The binder covered a surface of its target, a JAB domain-containing protein, that comprised a glutamate-bearing strand, an adjacent patch of aliphatic side chains and two flanking loops. All structures and outcomes reported here were computed with a structural model and, although plausible, remain unverified by experiment.

Target sequence: MNHELAWVWKWDKLEVELNVSSTVADFFNEYRQKKGEHERGGQLFVDVNSEDGLWLSEATSPHKDDFAGPTWLHLDPKRCKKEILTANQQGLILVGYWHTHPESIPSLSPQDISSFRKFSLKNVEYLSCPLAVIVGNGQNADSIRAWSLQSNDFILGSIIKNNFNK

Starting minibinder, 81 residues: MTVEEVARRVKEAARRNGIAIQNFQALRRNPDKPDSDNVLIYIRYRVRGRRPVKRVFTLDELLREFSDPEAVIAELRRLAR

Folding the sequences together gives this model.
Amino acid sequence: MNHELAWVWKWDKLEVELNVSSTVADFFNEYRQKKGEHERGGQLFVDVNSEDGLWLSEATSPHKDDFAGPTWLHLDPKRCKKEILTANQQGLILVGYWHTHPESIPSLSPQDISSFRKFSLKNVEYLSCPLAVIVGNGQNADSIRAWSLQSNDFILGSIIKNNFNK
Amino acid sequence: MTVEEVARRVKEAARRNGIAIQNFQALRRNPDKPDSDNVLIYIRYRVRGRRPVKRVFTLDELLREFSDPEAVIAELRRLAR
Repeated sequence: MNHELAWVWKWDKLEVELNVSSTVADFFNEYRQKKGEHERGGQLFVDVNSEDGLWLSEATSPHKDDFAGPTWLHLDPKRCKKEILTANQQGLILVGYWHTHPESIPSLSPQDISSFRKFSLKNVEYLSCPLAVIVGNGQNADSIRAWSLQSNDFILGSIIKNNFNK
Repeated sequence: MTVEEVARRVKEAARRNGIAIQNFQALRRNPDKPDSDNVLIYIRYRVRGRRPVKRVFTLDELLREFSDPEAVIAELRRLAR
């Protein structure tokens, strides 16, 4: 095992469970959005090889070629494709996307739903349950929320086994 | 056959055979490769009284070699010994 656990996201009715590494949790903390800042985000990758579960082990940084405003984000397609191919060479596989909100406990707005659905349509043939993560401007794990997109429904995951600093 | 149909069949067979699915996830490696051997089916599961284990199939394996649900269950039991 090469990962330290921050928490687990679980979607019981989907039989999907995802270990969040402390590396990724720290990464999300680095990018929290303050009021007035533009949204930022990137891609999320899993490690399928660990014997103790499926790990969210990498999140990619905001990129200069992304286009964003305070409430919207368009990831650059060229960087996304390059990131996927690079991650695959490291044994990591795309599972979803992340972006930021300036409020402490994020919720999906109609604009978020449209944005995540647009990204998912580009990849729906590739992923069965794309992960959508919103990083709020809070301090704890509950300020970072994850939805699984299932047949056009966004299903919020529950946090279990939380070891991350409160 | 779609990933959703494969998932349903495998999950139903596992339930009938006392196998608890803890994680079932389809993942695509290379976005430019649409074929079924580029889709991985990650299954983490527990047979009663045993430690959880995982098996990663390709979708191609599940459509071809393991198309019969009983064959899938036999493989899962074999690995959990």

The binder's first strand ran along target residues Glu15 to Glu17 and continued past the loop carrying Tyr126 and Ser128. Its second strand lay over the target's Val48, Leu54 and Ile93 and the loop around Asp52, while its first helix reached Glu15. Each variant was made from the best design so far, termed the parent, and compared with it. All mutations were in the binder.

## Variant 1: R44M and V56P

Together, R44M and V56P were predicted to diminish binding severely. Arg44, on the second strand, had hydrogen-bonded to the backbone of target Glu51 and rested against Asp52 and Gly53, whereas Val56, on the third, only grazed target Val48. The variant could not be placed reliably on the target. Methionine cannot make arginine's hydrogen bond, and proline may have disrupted the sheet, but the two effects were not separated.

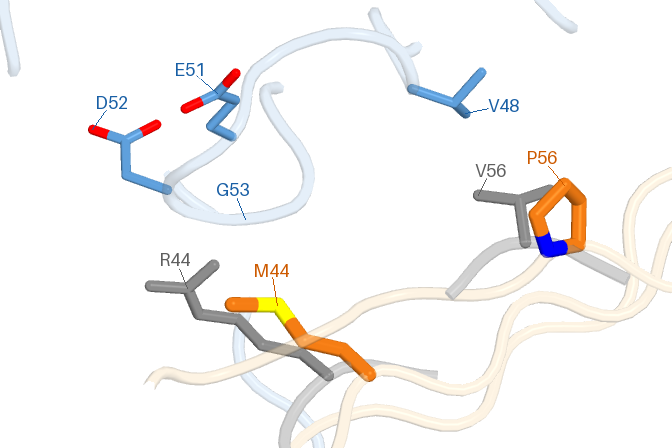
R44M and V56P, with old side chains in gray, new ones in orange, and target Val48, Glu51, Asp52 and Gly53 in blue. In every panel, a dashed line is a polar contact in that particular model; the text goes by what most predictions agree on, which may be fewer bonds.

## Variant 2: N23T

N23T, on the first strand, was predicted to boost binding and was carried forward. Like asparagine, threonine touched target Val16 and hydrogen-bonded to the backbone of Glu17, although it no longer packed against the latter. Elsewhere, binder Gln22 met target Glu17, binder Val3 reached target Glu125, and binder Gln25 gained a hydrogen bond to target Ser128. Threonine's β-branched side chain favors extended backbones, so it may have steadied the strand while remaining able to hydrogen-bond.

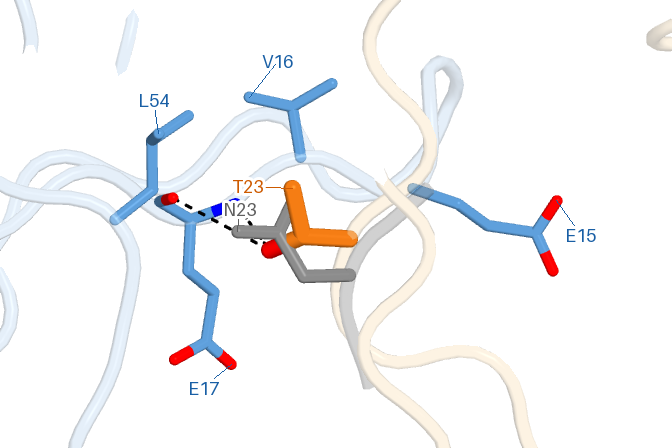
N23T beside target Glu15, Val16, Glu17 and Leu54.

## Variant 3: I21R

Predicted affinity fell steeply with I21R, and the parent was kept. Ile21, on the first strand, had only marginal contact with target Glu15, yet the arginine variant had no dependable binding mode despite the nearby acidic residues. The contacts did not explain this loss; isoleucine may have supported the binder's own fold.

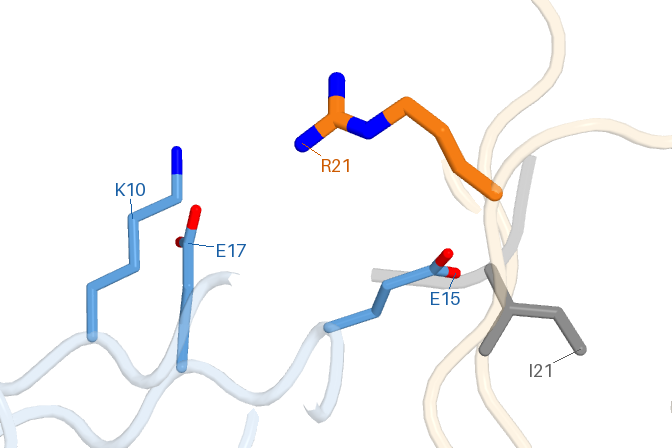
I21R near target Lys10, Glu15 and Glu17.

## Variant 4: Q22R

At the next position, Q22R was predicted to be tolerated, without displacing the parent. Glutamine had lain against target Glu17, whereas arginine engaged it through a hydrogen bond between the two backbones. Such a bond requires no particular side chain, which may explain why the added charge made little difference.

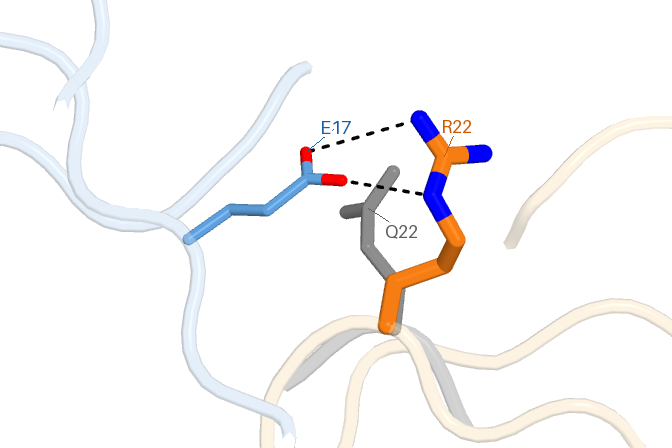
Q22R opposite target Glu17.

## Variant 5: R44Y

R44Y was predicted to be advantageous and joined N23T in the parent. Tyrosine gave up arginine's hydrogen bond to the backbone of target Glu51 but stayed against Asp52 and Gly53. Binder Thr23 gained contact with target Leu54, while binder Val3 lost target Glu125 and binder Gln25 lost target Ser128 and Cys129. A flat, rigid ring may have suited the exposed backbone around the glycine well enough to outweigh these losses.

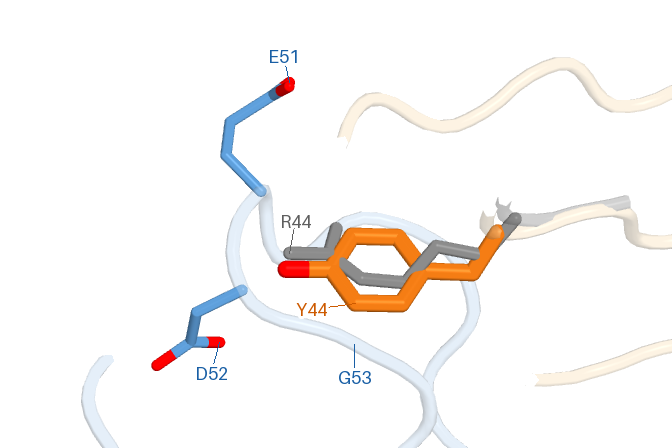
R44Y at the target loop containing Glu51, Asp52 and Gly53.

## Variant 6: K11M and Q22F

The combination of K11M and Q22F was predicted to be highly damaging and was discarded. Lys11, on the first helix, had formed a salt bridge with target Glu15 and a hydrogen bond to the backbone of Leu14. The variant docked differently: Met11 merely brushed target Ser128 and Cys129, and Phe22 left target Glu17 for Trp11, Val16 and Leu54. Either the lost charge or the new ring's preference for hydrophobic partners could have moved the binder.

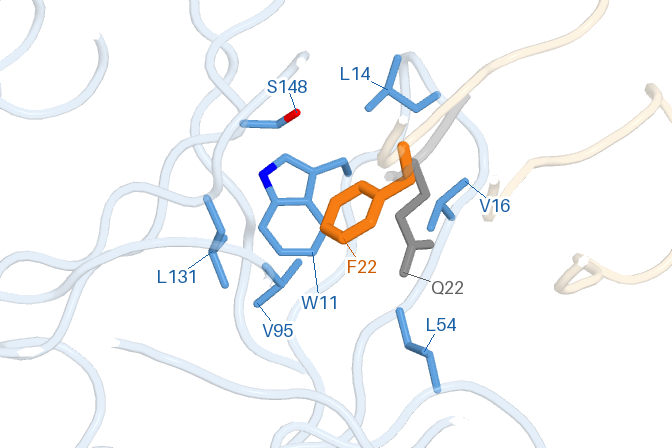
Q22F with the parent overlaid on the new pose, among target residues including Trp11, Val16 and Leu54.

## Variant 7: Q22H and D35M

Q22H with D35M left predicted affinity essentially unchanged, and neither was retained. Histidine preserved glutamine's packing and backbone hydrogen bond with target Glu17. In the binder's loop, Met35 lacked the contact that aspartate had made with target Tyr126. The salt bridge to target Glu15 passed from binder Lys11 to binder Arg15, so that glutamate still had a positive partner, which perhaps cushioned the change.

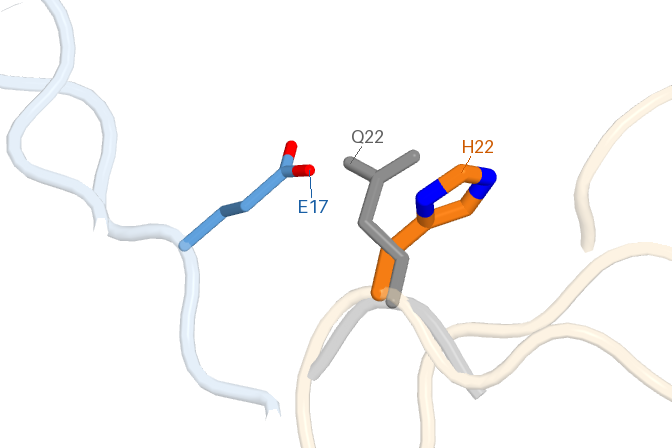
Q22H alongside target Glu17.

## Variant 8: A26S and L27F

A26S and L27F, both on the first strand, were together predicted to be neutral, so the parent stood. Alanine had scarcely reached the target, whereas serine hydrogen-bonded to its Tyr126 and Ser128. Phenylalanine kept leucine's contacts with target Val46 and Ile93, lost Val95, and added Val48, Leu54, Leu127 and a backbone hydrogen bond to Tyr126. The richer interface brought no predicted gain, possibly because burying a hydroxyl and accommodating a larger ring carried costs of their own.

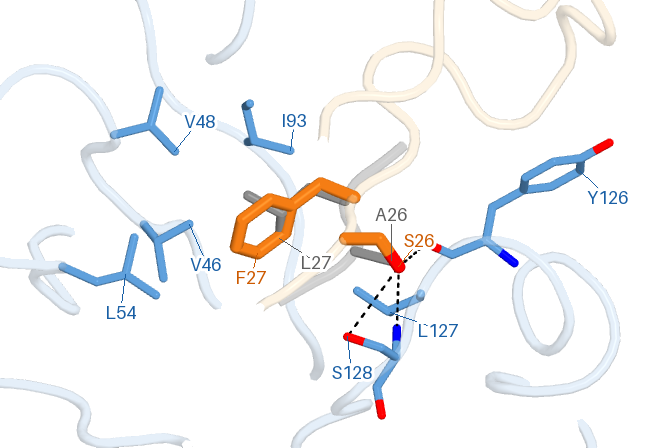
A26S and L27F amid target Val46, Val48, Leu54, Ile93 and Tyr126 to Ser128.

## Variant 9: D35Q

The loop mutation D35Q was predicted to be tolerated but was not adopted. Aspartate had touched target Tyr126, while glutamine found no lasting partner. Taken with the earlier methionine, this suggested that neither the charge nor the contact at position 35 contributed much.

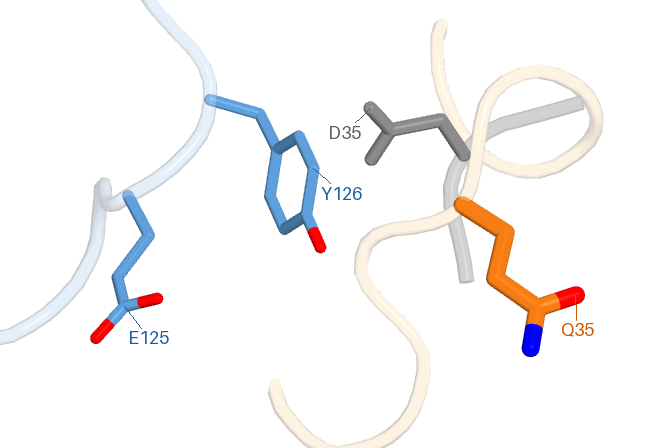
D35Q near target Glu125 and Tyr126.

## Variant 10: K11Q

With K11Q, predicted affinity fell sharply, and the variant was set aside. Glutamine made neither the salt bridge to target Glu15 nor the hydrogen bond to Leu14, and only skimmed Ser128. Binder Val39 also lost target Tyr126, and binder Lys54 lost target Asn49. This single mutation implied that lysine's positive charge helped position the binder, and that a neutral polar group was no substitute.

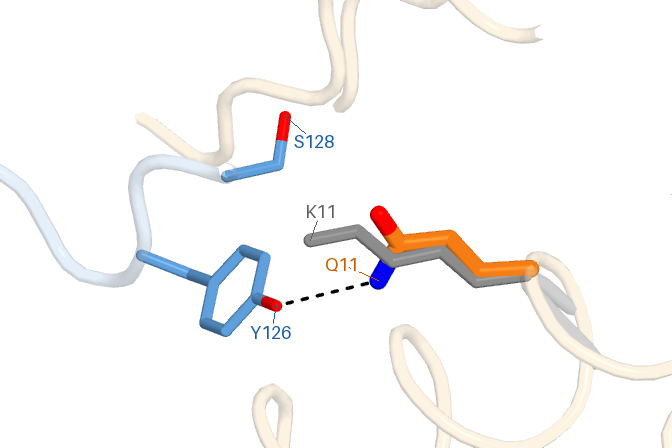
K11Q with the parent superposed on the new pose, showing target Tyr126 and Ser128.

## Variant 11: T23N and Y42H

The reversion T23N, paired with Y42H, was predicted to diminish binding greatly and was not kept. Thr23 had touched target Leu54 and bonded to the backbone of Glu17. Tyr42, on the second strand, had nestled against target Val48 and Leu54 while hydrogen-bonding to the backbone of Gly53 and Leu54. No reliable complex emerged. Because the starting design had docked with Asn23, suspicion fell mainly on the smaller, more polar histidine, although this variant did not isolate it.

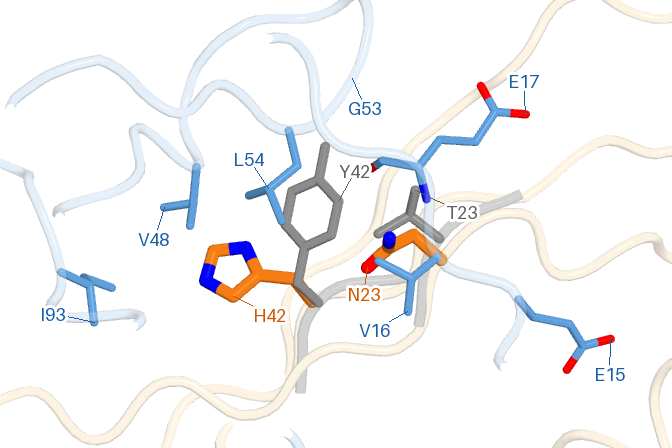
T23N and Y42H laid onto the parent's pose, with target Glu15 to Glu17, Val48, Gly53, Leu54 and Ile93.

## Variant 12: E4D and R28E

E4D and R28E were jointly predicted to be very damaging, leaving the parent in place. Glu4, on the first helix, had made only glancing contact with target Gln150 and Ser151, and Arg28, on the first strand, had leaned on target Tyr126. Neither replacement held a stable contact. A negative charge at position 28 may have been unwelcome near target Glu125, but aspartate could also have weakened the binder's helix.

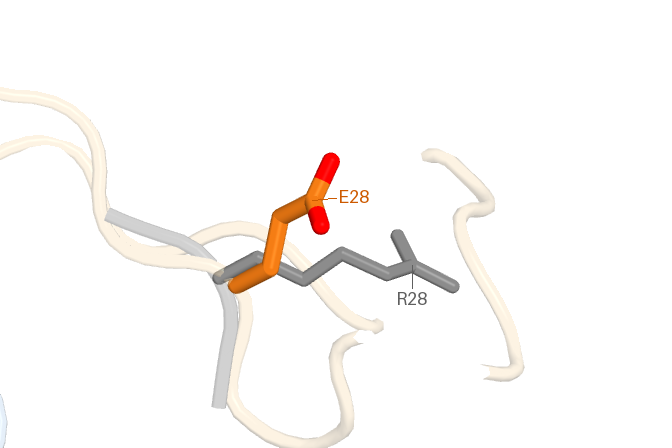
R28E with the parent overlaid on the new pose and no target residue near enough to draw.

## Variant 13: L27I

Predicted affinity fell markedly with L27I, which was rejected. Leucine had reached target Val46, Ile93 and Val95, but isoleucine retained only Ile93. Since these side chains are isomers, shape was the likely cause: branching nearer the backbone seemingly kept isoleucine from spanning a patch that both leucine and phenylalanine could cover.

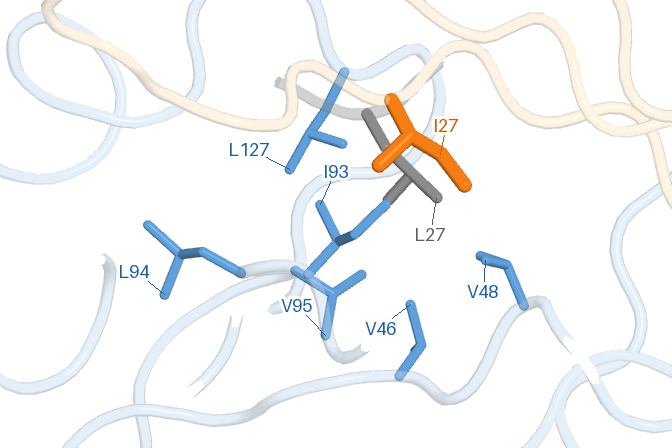
L27I facing target Val46, Val48, Ile93 to Val95 and Leu127.

## Variant 14: Y42M

Y42M was predicted to diminish binding drastically and went no further. Without tyrosine's packing on target Val48 and Leu54 and its hydrogen bonds to the loop backbone, the binder had no well-defined placement. Together with the histidine variant, this suggested that the site needed a large ring and a hydroxyl, which neither a smaller ring nor a flexible hydrophobic chain could supply.

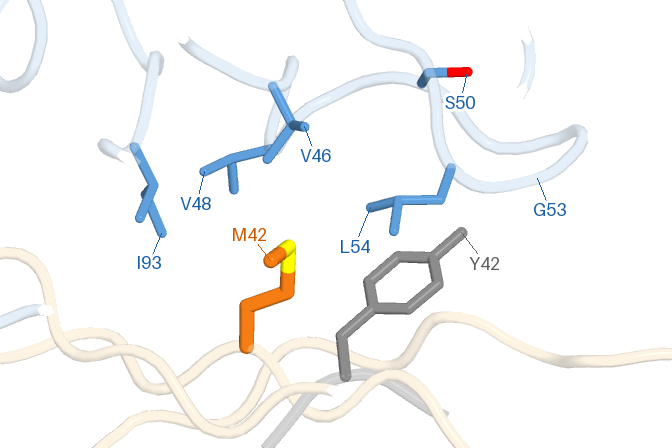
Y42M among target Val46, Val48, Ser50, Gly53, Leu54 and Ile93.

## Variant 15: Q22R and R28P

When Q22R was combined with R28P, predicted affinity rose, and both were retained. Arg22 kept glutamine's packing and backbone bond with target Glu17 and added a salt bridge to it, despite approaching the like-charged target Lys161. Pro28 extended arginine's contact with target Tyr126 to Leu127. The binder's Ala26 gained a backbone hydrogen bond to target Ser128, its Pro34 met target Tyr126 and its Leu40 met target Ile93, while its Asp32 lost a salt bridge to target Lys81.

Proline may have fixed the end of the strand in a favorable shape. Q22R alone had been neutral in an earlier parent, pointing to proline or the combination, but R28P was never tested alone.

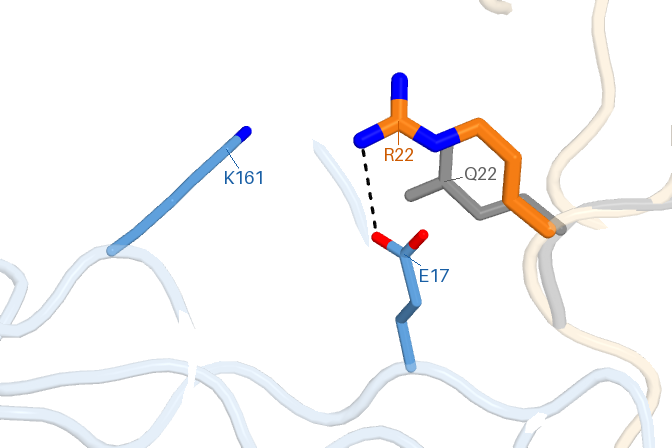
Q22R with target Glu17 and Lys161.

## The resulting interface

The best design overall was variant 15, which carried Q22R, N23T, R28P and R44Y. It was predicted to bind far better than the starting design, with a confidently modelled interface.

Final sequence: MTVEEVARRVKEAARRNGIAIRTFQALPRNPDKPDSDNVLIYIYYRVRGRRPVKRVFTLDELLREFSDPEAVIAELRRLAR

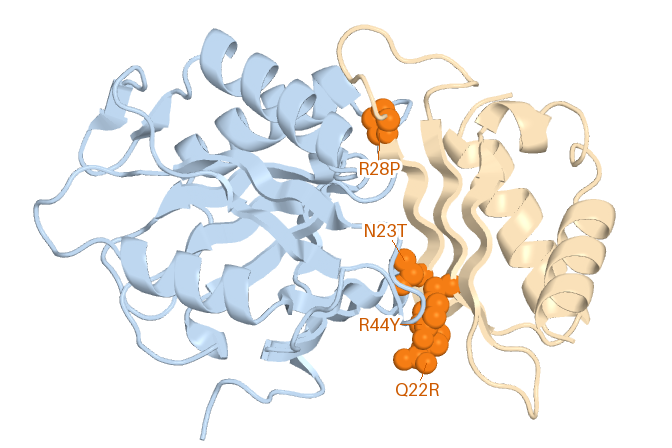
The whole final complex, with the target in pale blue, the binder in pale orange and side chains differing from the start as orange spheres.

The predictions favored a binder strand whose backbone paired with target Glu17, Glu15 and Ser128 through positions 22, 24 and 26. Three binder side chains appeared to anchor it: a positive lysine at 11 for target Glu15, a leucine or possibly phenylalanine at 27 for target Val46 and Ile93, and a tyrosine at 42 for target Val48 and Leu54. Predicted binding also benefited from threonine at 23, tyrosine at 44, and arginine at 22 together with proline at 28, whereas position 35 was permissive.

The predictions argued against neutralizing position 11, placing arginine at 21 or isoleucine at 27, and replacing Tyr42. Phenylalanine at 22, glutamate at 28 and proline at 56 were also suspect, although each was seen only alongside another mutation.